Client: The target is a DNA-binding MarR family transcriptional regulator from Alphaproteobacteria: MTSAASTPAYVLDEQIGFILRQVSQRHTTIFMTLMGEDLTPTQWAALAKLHQLGPLSQNLLGRHTAMDAATIKGVVDRLTKRGLTATSPDPDDGRRLLVALTPEGEAMVERCLPRAIAITEETLKELSAAERATLTALLQKML

The starting antibody Fv, numbered sequentially along each chain, is: VH: EVQLVESGGGLVKPGGSLRLSCAASGYTVSGHPLHWVRQAPGKGLEWIGYILGGAHVNHYNEKFKTRFTISVDKAKNSAYLQMNSLRAEDTAVYYCTRDRFDTNVFAYWGQGTLVTVSS VL: DIQMTQSPSSLSASVGDRVTITCRASEDILKLLAWYQQKPGKVPKLLIYDASTLQTGVPSRFSGTGSGTDYTLTISSLQPEDVATYFCQQLYSRTRTFGQGTKLEIK

A model of the two together, with the target as the first chain:
Amino acid sequence: MTSAASTPAYVLDEQIGFILRQVSQRHTTIFMTLMGEDLTPTQWAALAKLHQLGPLSQNLLGRHTAMDAATIKGVVDRLTKRGLTATSPDPDDGRRLLVALTPEGEAMVERCLPRAIAITEETLKELSAAERATLTALLQKML
Amino acid sequence: EVQLVESGGGLVKPGGSLRLSCAASGYTVSGHPLHWVRQAPGKGLEWIGYILGGAHVNHYNEKFKTRFTISVDKAKNSAYLQMNSLRAEDTAVYYCTRDRFDTNVFAYWGQGTLVTVSS
Amino acid sequence: DIQMTQSPSSLSASVGDRVTITCRASEDILKLLAWYQQKPGKVPKLLIYDASTLQTGVPSRFSGTGSGTDYTLTISSLQPEDVATYFCQQLYSRTRTFGQGTKLEIK
């Protein structure tokens, strides 16, 4: 045998993980440029989910935002300190915590929704409506 | 065991007001969102709103926001639905319900109280 | 608001039959859907949440499936005690909305 079995060619630029990271980085740059209000993407995700779903346990909010327990706790703590969320301990189980938007948090979400829409439009601006629908469906299939 | 008991229903004329009560037992009412849901006779279910007393927040279905108010009395472990400017279409059985902590679905229901709005 | 449309409005079936009830949302609700059973003269009871997860104590003949806008409740072998009205509910929006109900009767 003149050579060992070769490893299939690997080109980083063609790998889905690298492509996804670059797209995510572009989205984050757009987010930080357009959102304002000193909100990070994870803080916005938490606020938007509470606006969408209503009050949630901190753990359930973490599941809906793909954040582990330590991360969601840190996010909720910062949002509560800013007066955008309120927490309500479960008096019947001290390990449980509910999180809800305050009136100030509601107003923040409502004010920022047009900016979130603009972030989505800018992120996807090179895609047709049909391509956007296909992309979203394929990405959701991968989750 | 979690139990919810509604009371205060009855006959009222159009334009009138009525206050419904929801007495909670087996848990602390202010520690979980408490919802009101109604069901017109022979009809489906309609969500009215909730209150989370421990966090001092509430949210309403826009249809009811100007006429209905939800409140909590922690000392009595009870919630209330204040209904004003009642109309014939508000005739329904009114339920209080509590979500399940881990799923946000309506797992605990009271027996309901009937409100009839008629001349 | 998200509209929930159930089909059929009513149906009759025999004991042992496979029964399906459908629920369509006016937009994608990402499987955030619950099914409730309301027996005559009784209060609603949770059957299924997250489209397919059975609530504790619910008989295994009940199942749920679906995604996007289209969801189905199935009773694999109808029993006499399953006479009820069945409601779907979306939890995708905090403005909770229910289907109009499906009344199930035994022939």
């Amino acid at each position: 045998m003149t050579s060992a079995a070769s490893t299939p060619a690997y080109v980083l630029d063609e790998q889905i993980g690298f492509i996804l990271r670059q797209v995510s980085q572009r989205h984050t740059t757009i987010f930080m440029t357009l959102m304002g209000e000193d909100l990070t993407p994870t803080q916005w995700a938490a606020l938007a989910k509470l606006h969408q779903l209503g009050p949630l346990s901190q753990n359930l909010l973490g599941r809906h935002t793909a954040m582990d327990a330590a991360t969601i706790k840190g996010v909720v703590d910062r949002l509560t300190k800013r007066g955008l969320t309120a927490t309500s301990p479960d008096p019947d189980d001290g390990r449980r915590l509910l999180v809800a938007l305050t009136p100030e948090g509601e107003a923040m979400v409502e004010r920022c929704l047009p900016r979130a829409i603009a972030i989505t439009e800018e992120t996807l601006k090179e895609l047709s409506a049909a391509e956007r629908a296909t992309l979203t469906a394929l990405l959701q299939k991968m989750l | 065991e979690v139990q919810l008991v509604e009371s205060g229903g009855g006959l009222v004329k159009p334009g009138g007001s009525l206050r419904l009560s929801c007495a909670a037992s087996g848990y602390t009412v202010s520690g979980h969102p408490l919802h009101w849901v109604r069901q017109a006779p022979g009809k489906g279910l309609e969500w009215i709103g909730y209150i989370l007393g421990g966090a001092h927040v509430n949210h309403y279905n826009e249809k009811f926001k100007t006429r209905f108010t939800i409140s909590v009395d922690k000392a009595k472990n009870s919630a209330y639905l204040q209904m004003n400017s009642l109309r014939a279409e508000d005739t329904a059985v009114y339920y209080c319900t509590r979500d399940r902590f881990d799923t946000n679905v309506f797992a605990y229901w009271g027996q309901g109280t009937l409100v009839t709005v008629s001349s | 608001d998200i509209q929930m449309t159930q089909s059929p409005s009513s149906l009759s079936a025999s004991v042992g039959d496979r029964v399906t009830i459908t629920c369509r949302a006016s937009e994608d609700i990402l499987k955030l859907l619950a099914w409730y059973q309301q027996k005559p003269g009784k209060v609603p009871k949770l059957l299924i949440y997250d489209a397919s997860t059975l609530q504790t104590g619910v008989p295994s003949r009940f199942s749920g499936t679906g995604s996007g806008t289209d969801y189905t409740l199935t009773i694999s072998s109808l029993q006499p005690e399953d006479v009820a009205t069945y409601f779907c509910q979306q939890l995708y929006s905090r403005t909770r909305t229910f289907g109009q109900g499906t009344k199930l009767e035994i022939k």

Consultant: Nothing here is measured; all structures and effects on binding are predictions.

Client: Does the light-chain Y92H variant enhance binding to the target?

Consultant: Yes, it is predicted to enhance binding. The tyrosine in CDR-L3 rests against target Q52. Histidine keeps the backbone hydrogen bond to that glutamine and adds a side-chain one, suggesting that a polar partner suits it. Heavy-chain H32 also gains a hydrogen bond to target D90. This becomes the reference, the best design so far, on which the next trial builds.

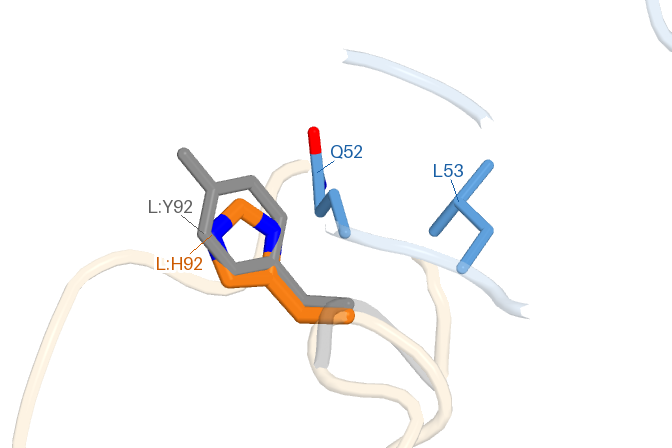
Light-chain Y92H, with the old side chain gray, the new one orange, and target Q52 and L53 blue. These views use one predicted model apiece and draw its polar contacts as dashes; only those that persist from model to model count as bonds in the text.

Client: What's the verdict on light-chain H92N with R94K?

Consultant: Favourable: predicted binding improves. Asparagine keeps both hydrogen bonds to target Q52. Lysine, like arginine, bonds to the backbone of target H51 and Q52 and forms a salt bridge with E106. Such similar contacts don't explain the gain. Both substitutions enter the reference.

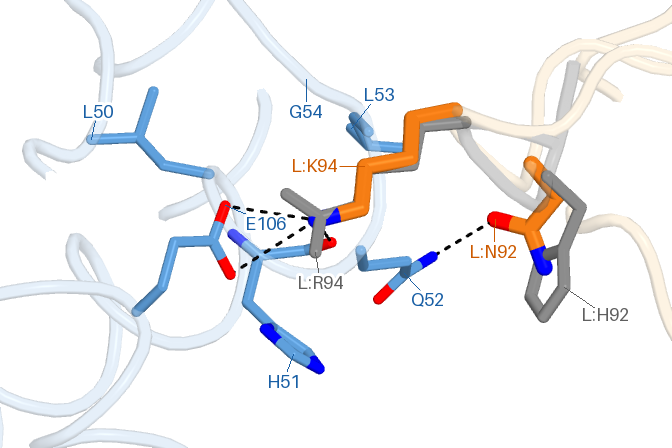
Light-chain H92N and R94K beside target H51, Q52, L53, G54 and E106.

Client: Is binding better after heavy-chain A55L and F101R with light-chain L30Y, or not?

Consultant: Better, yes, as modelled. In CDR-H2, alanine hardly reaches the target's strands, whereas leucine spreads across A86, T87, S88, L98, V99 and A100, plausibly burying more nonpolar surface. In CDR-H3, arginine gives up phenylalanine's contacts with target S57 and L98 but forms a salt bridge with D93, despite lying near the positive R96. Light-chain position 30 only grazes the target either way. All three are carried forward, and none can be credited alone.

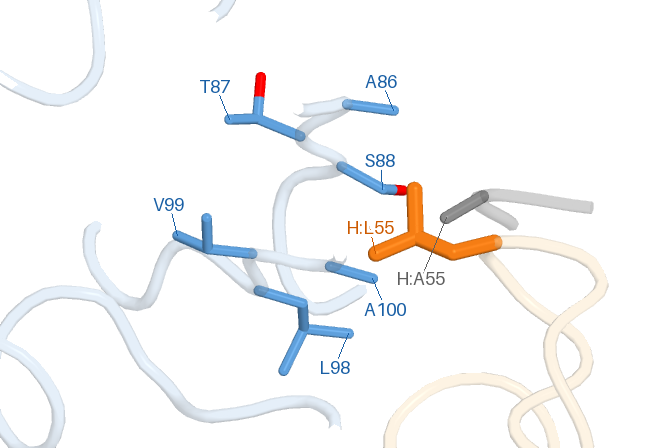
Heavy-chain A55L with target A86, T87, S88, L98, V99 and A100.

Client: Does light-chain T95S enhance binding?

Consultant: No, it reduces predicted binding. Neither residue makes lasting contact with the target, but neighbouring light-chain K94 loses its hydrogen bond to target H51, while light-chain R96 gains one to target L53. Threonine's extra methyl may help shape CDR-L3. The reference stays.

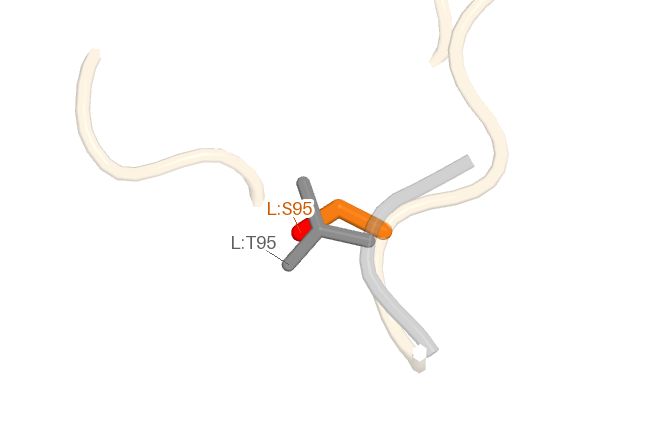
Light-chain T95S, with no target residue near enough to draw.

Client: What's the verdict on heavy-chain G31S with light-chain L91Y?

Consultant: Neutral. Predicted binding is about the same. Serine in CDR-H1 keeps glycine's backbone hydrogen bond to target R96 and adds contact with D90. The tyrosine, like the leucine, only brushes target L53. Neither is kept.

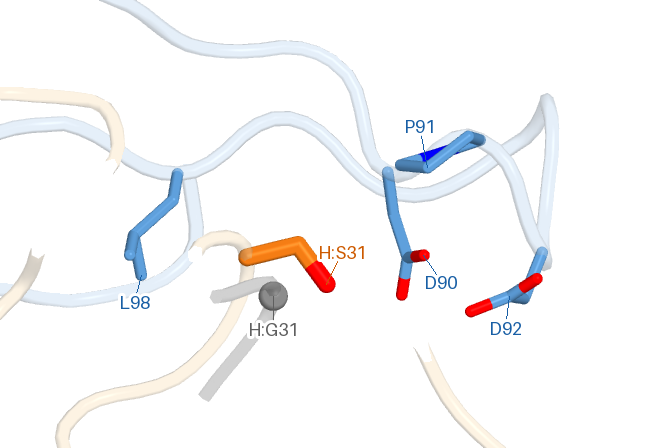
Heavy-chain G31S near target D90, P91, D92 and L98.

Client: Is binding better after heavy-chain Y50Q, L55I and D102E, or not?

Consultant: No, it's predicted to be far worse. Glutamine largely loses the tyrosine's contact with target P55. Isoleucine, branching nearer the backbone than leucine, covers only target A86 and S88. Glutamate in CDR-H3 preserves aspartate's backbone hydrogen bond to target R63. Lost packing is a plausible cause, but the substitutions can't be separated, and all are dropped.

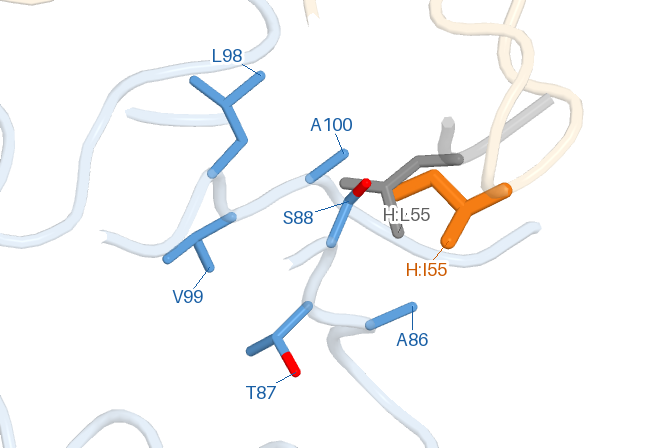
Heavy-chain L55I beside target A86 to S88 and L98 to A100.

Client: Does heavy-chain Y50I enhance binding?

Consultant: No, it sharply reduces computed binding. Isoleucine still touches target P55, but heavy-chain L55 loses target L98 and A100. Aromatic rings stack well against proline, and this one may also help position the rest of CDR-H2. Tyrosine stays.

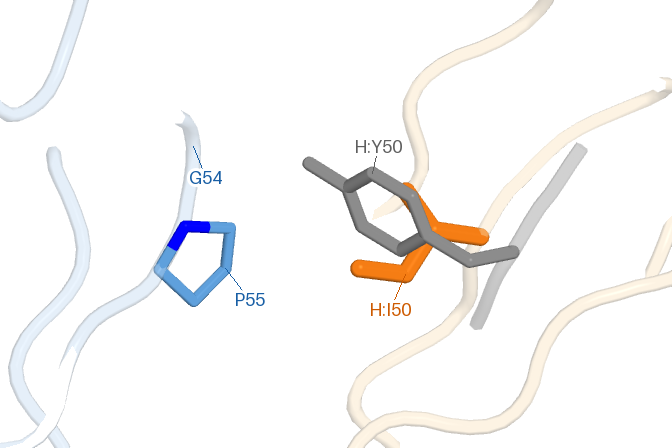
Heavy-chain Y50I beside target G54 and P55.

Client: What's the verdict on heavy-chain P33V?

Consultant: Neutral, with binding expected to be essentially unchanged. Valine in CDR-H1 sits against target P55, which the original proline scarcely reaches, but heavy-chain T28 and G31 each lose a hydrogen bond to the target. These changes may cancel, and the reference stands.

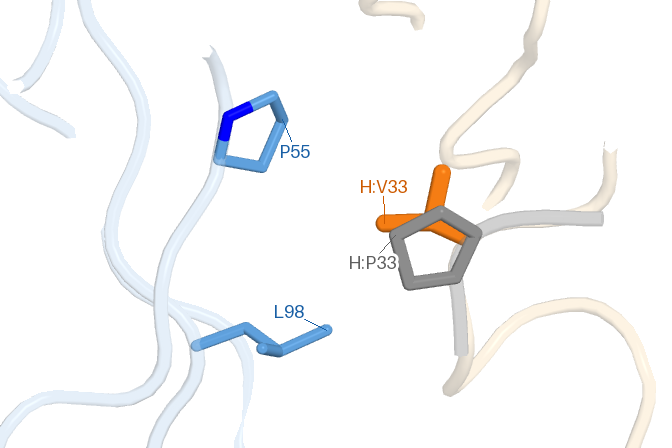
Heavy-chain P33V with target P55 and L98.

Client: Is binding better after heavy-chain Y27R and S30Y, or not?

Consultant: It's worse, by prediction. Arginine turns a glancing contact with target D92 into a salt bridge, while the new tyrosine loses serine's faint contact with target P91 and L98. Heavy-chain T28 and G31 lose their hydrogen bonds to target D92 and R96, which may outweigh the new charge pair. Neither substitution is kept.

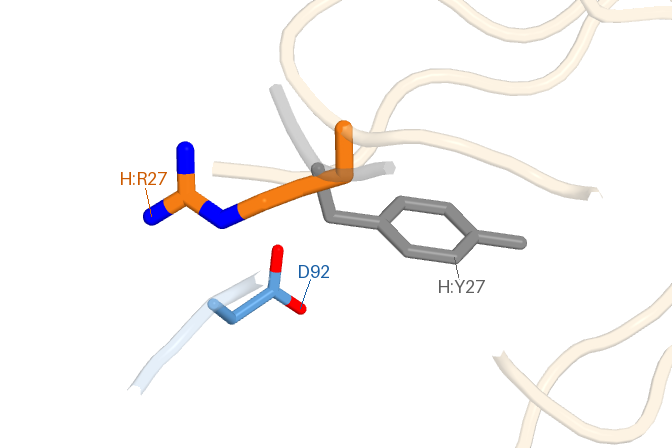
Heavy-chain Y27R beside target D92.

Client: Does heavy-chain T28Y enhance binding?

Consultant: No, it reduces modelled binding. Threonine in CDR-H1 lies against target P91 and hydrogen-bonds to D92 through both backbone and side chain. Tyrosine loses both bonds and merely skims the proline, perhaps because its ring fits poorly beside this target loop. Threonine stays.

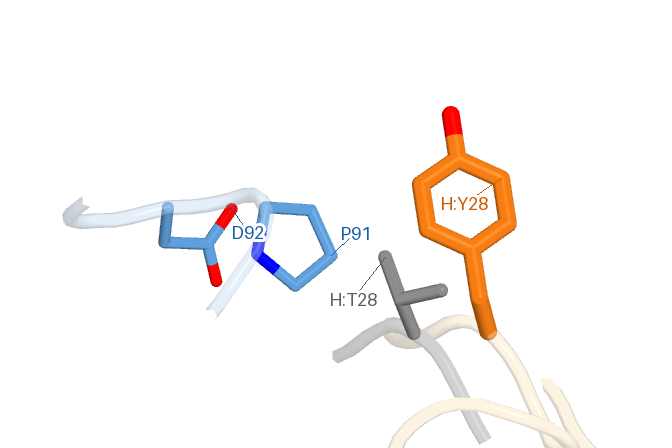
Heavy-chain T28Y beside target P91 and D92.

Client: What's the verdict on heavy-chain T28I, P33V and G54D?

Consultant: Neutral. Predicted binding hardly moves. Isoleucine keeps contact with target P91 but loses the bonds to D92. Valine again meets target P55, and aspartate in CDR-H2 hydrogen-bonds to target S88, which glycine only grazes. The gains may offset the losses, so the threonine's bonds don't seem indispensable. The reference is unchanged.

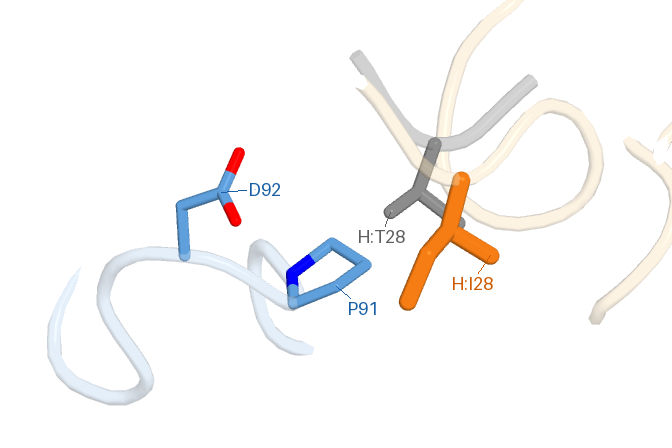
Heavy-chain T28I with target P91 and D92.

Client: Is binding better after heavy-chain L55H and D102L, or not?

Consultant: No, it's computed to be far worse. Histidine gains a hydrogen bond to target S88 but gives up the nonpolar L98 and V99. The new leucine loses aspartate's backbone bond to target R63 and just brushes L60. Heavy-chain T28 also loses its hold on target P91 and D92. Either substitution could be responsible, and both are dropped.

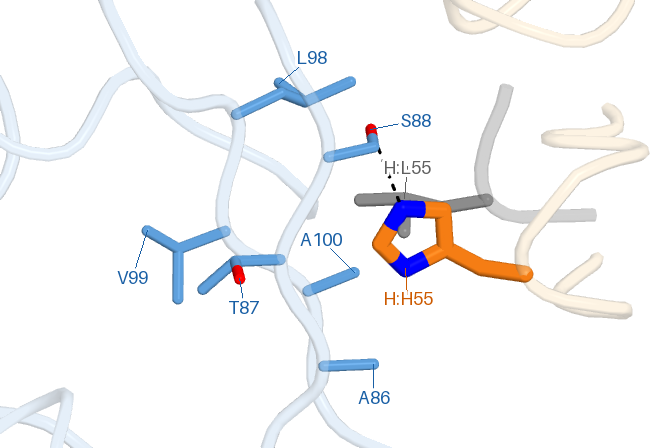
Heavy-chain L55H facing target A86 to S88 and L98 to A100.

Client: Does heavy-chain Y50W with T103V enhance binding?

Consultant: No, it is expected to reduce binding. Tryptophan still rests on target P55, while valine in CDR-H3 loses threonine's marginal contact with target R63. Heavy-chain L55 loses target L98 and V99. The larger ring might disturb CDR-H2, though this trial doesn't isolate it. The reference holds.

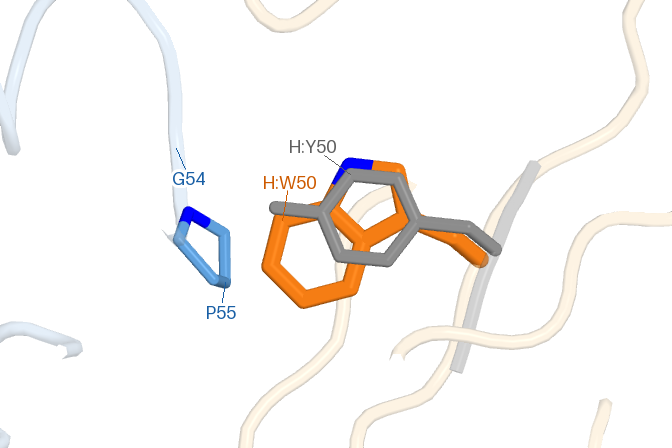
Heavy-chain Y50W beside target G54 and P55.

Client: What's the verdict on light-chain L32P?

Consultant: Neutral, with about the same modelled binding. Proline in CDR-L1 loses leucine's contact with target H64, while heavy-chain D102 gains a hydrogen bond to target S57 and a salt bridge with target R96. The lost contact may be minor or compensated. Leucine stays.

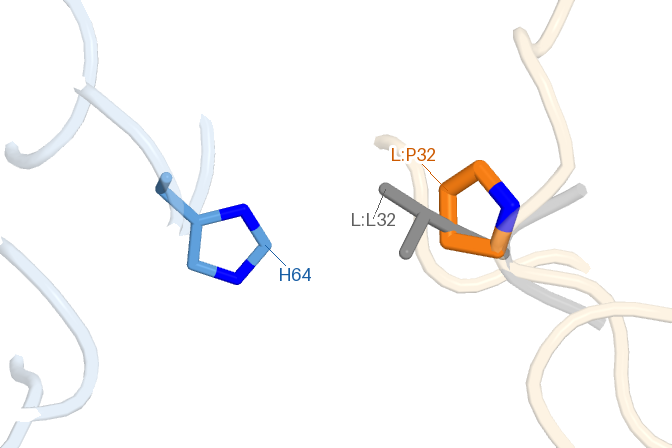
Light-chain L32P near target H64.

Client: Is binding better after heavy-chain D102F, or not?

Consultant: No, the prediction is far worse. Phenylalanine settles against target L56, R96 and L98, abandoning the backbone bond to R63, and heavy-chain R101 loses its salt bridge with target D93. The ring seems to gain packing at the expense of CDR-H3's polar contacts. Aspartate stays.

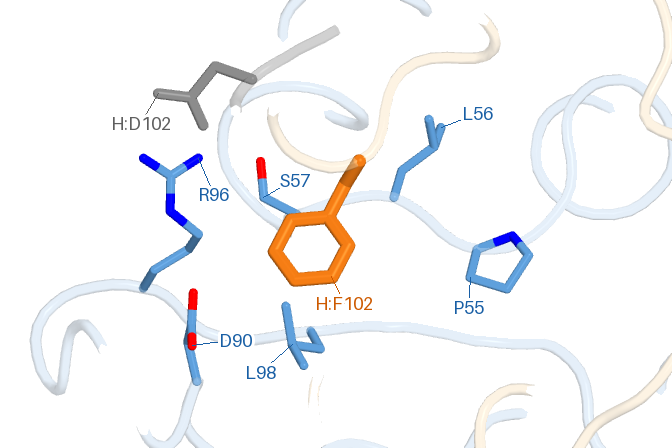
Heavy-chain D102F, with the old binder laid onto the new pose, near target L56, R96 and L98.

Client: Does the heavy-chain Y27H, V57L and T103K variant enhance binding?

Consultant: No, it reduces predicted binding. Histidine, like tyrosine, hardly reaches target D92. Leucine in CDR-H2 has looser contact with target A100 than valine does. Lysine replaces a lightly touching threonine with a positive charge near target R63. Repulsion and poorer packing may both contribute, and none is kept.

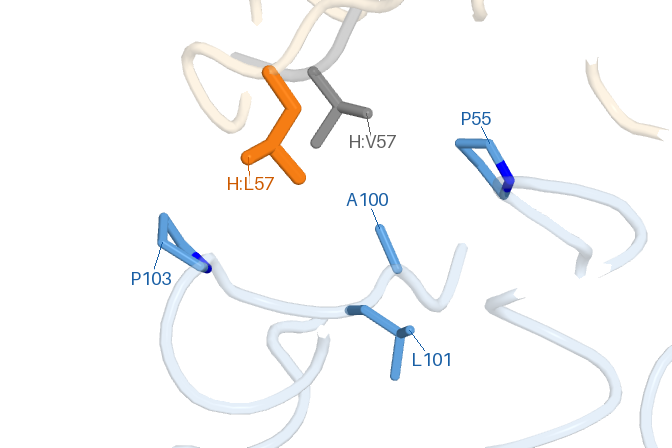
Heavy-chain V57L with target P55, A100, L101 and P103.

Client: What's the verdict on light-chain K94E?

Consultant: Unfavourable, with far weaker predicted binding. The backbone bond to target Q52 survives, but the hydrogen bond to H51 and the salt bridge with E106 disappear. Arginine and lysine both pair with that target glutamate, so charge reversal is the likely cause. Lysine stays.

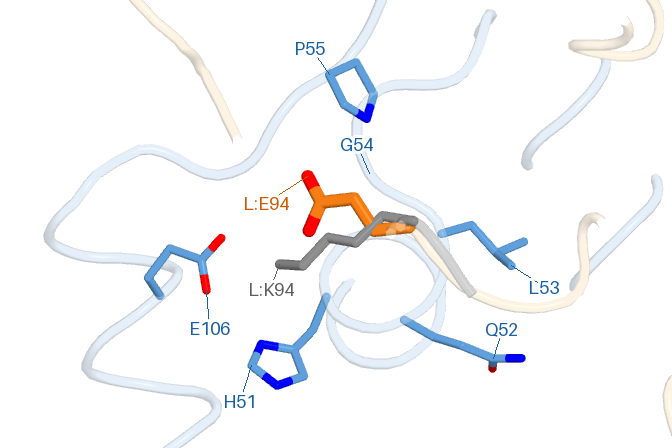
Light-chain K94E beside target H51 to P55 and E106.

Client: Which design is best overall?

Consultant: The reference from the third trial, carrying heavy-chain A55L and F101R and light-chain L30Y, Y92N and R94K. It is predicted to bind far better than the start, with a confidently modelled interface.

Its sequence is: VH: EVQLVESGGGLVKPGGSLRLSCAASGYTVSGHPLHWVRQAPGKGLEWIGYILGGLHVNHYNEKFKTRFTISVDKAKNSAYLQMNSLRAEDTAVYYCTRDRRDTNVFAYWGQGTLVTVSS VL: DIQMTQSPSSLSASVGDRVTITCRASEDIYKLLAWYQQKPGKVPKLLIYDASTLQTGVPSRFSGTGSGTDYTLTISSLQPEDVATYFCQQLNSKTRTFGQGTKLEIK

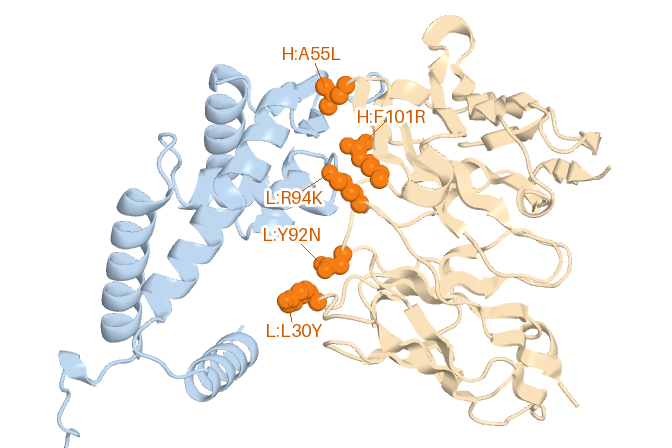
The whole final complex, with the target pale blue, the binder pale orange and side chains that differ from the start as orange spheres.

Client: What does this target want from a binder?

Consultant: On the light chain, the predictions favour a compact hydrogen-bonding side chain at 92 for target Q52, and a positive one at 94 for target E106.

On the heavy chain, they favour tyrosine at 50 against target P55, threonine at 28 beside target P91 and D92, and aspartate at 102, its backbone bonded to target R63. Leucine at heavy-chain 55 covers the target's strands and arginine at heavy-chain 101 pairs with target D93, though support for both comes from combined substitutions.

The predictions argue against a negative charge at light-chain 94, isoleucine at heavy-chain 50, and bulky rings at heavy-chain 28 or 102. They also favour keeping light-chain T95, which has no steady target contact but may support a neighbour that does.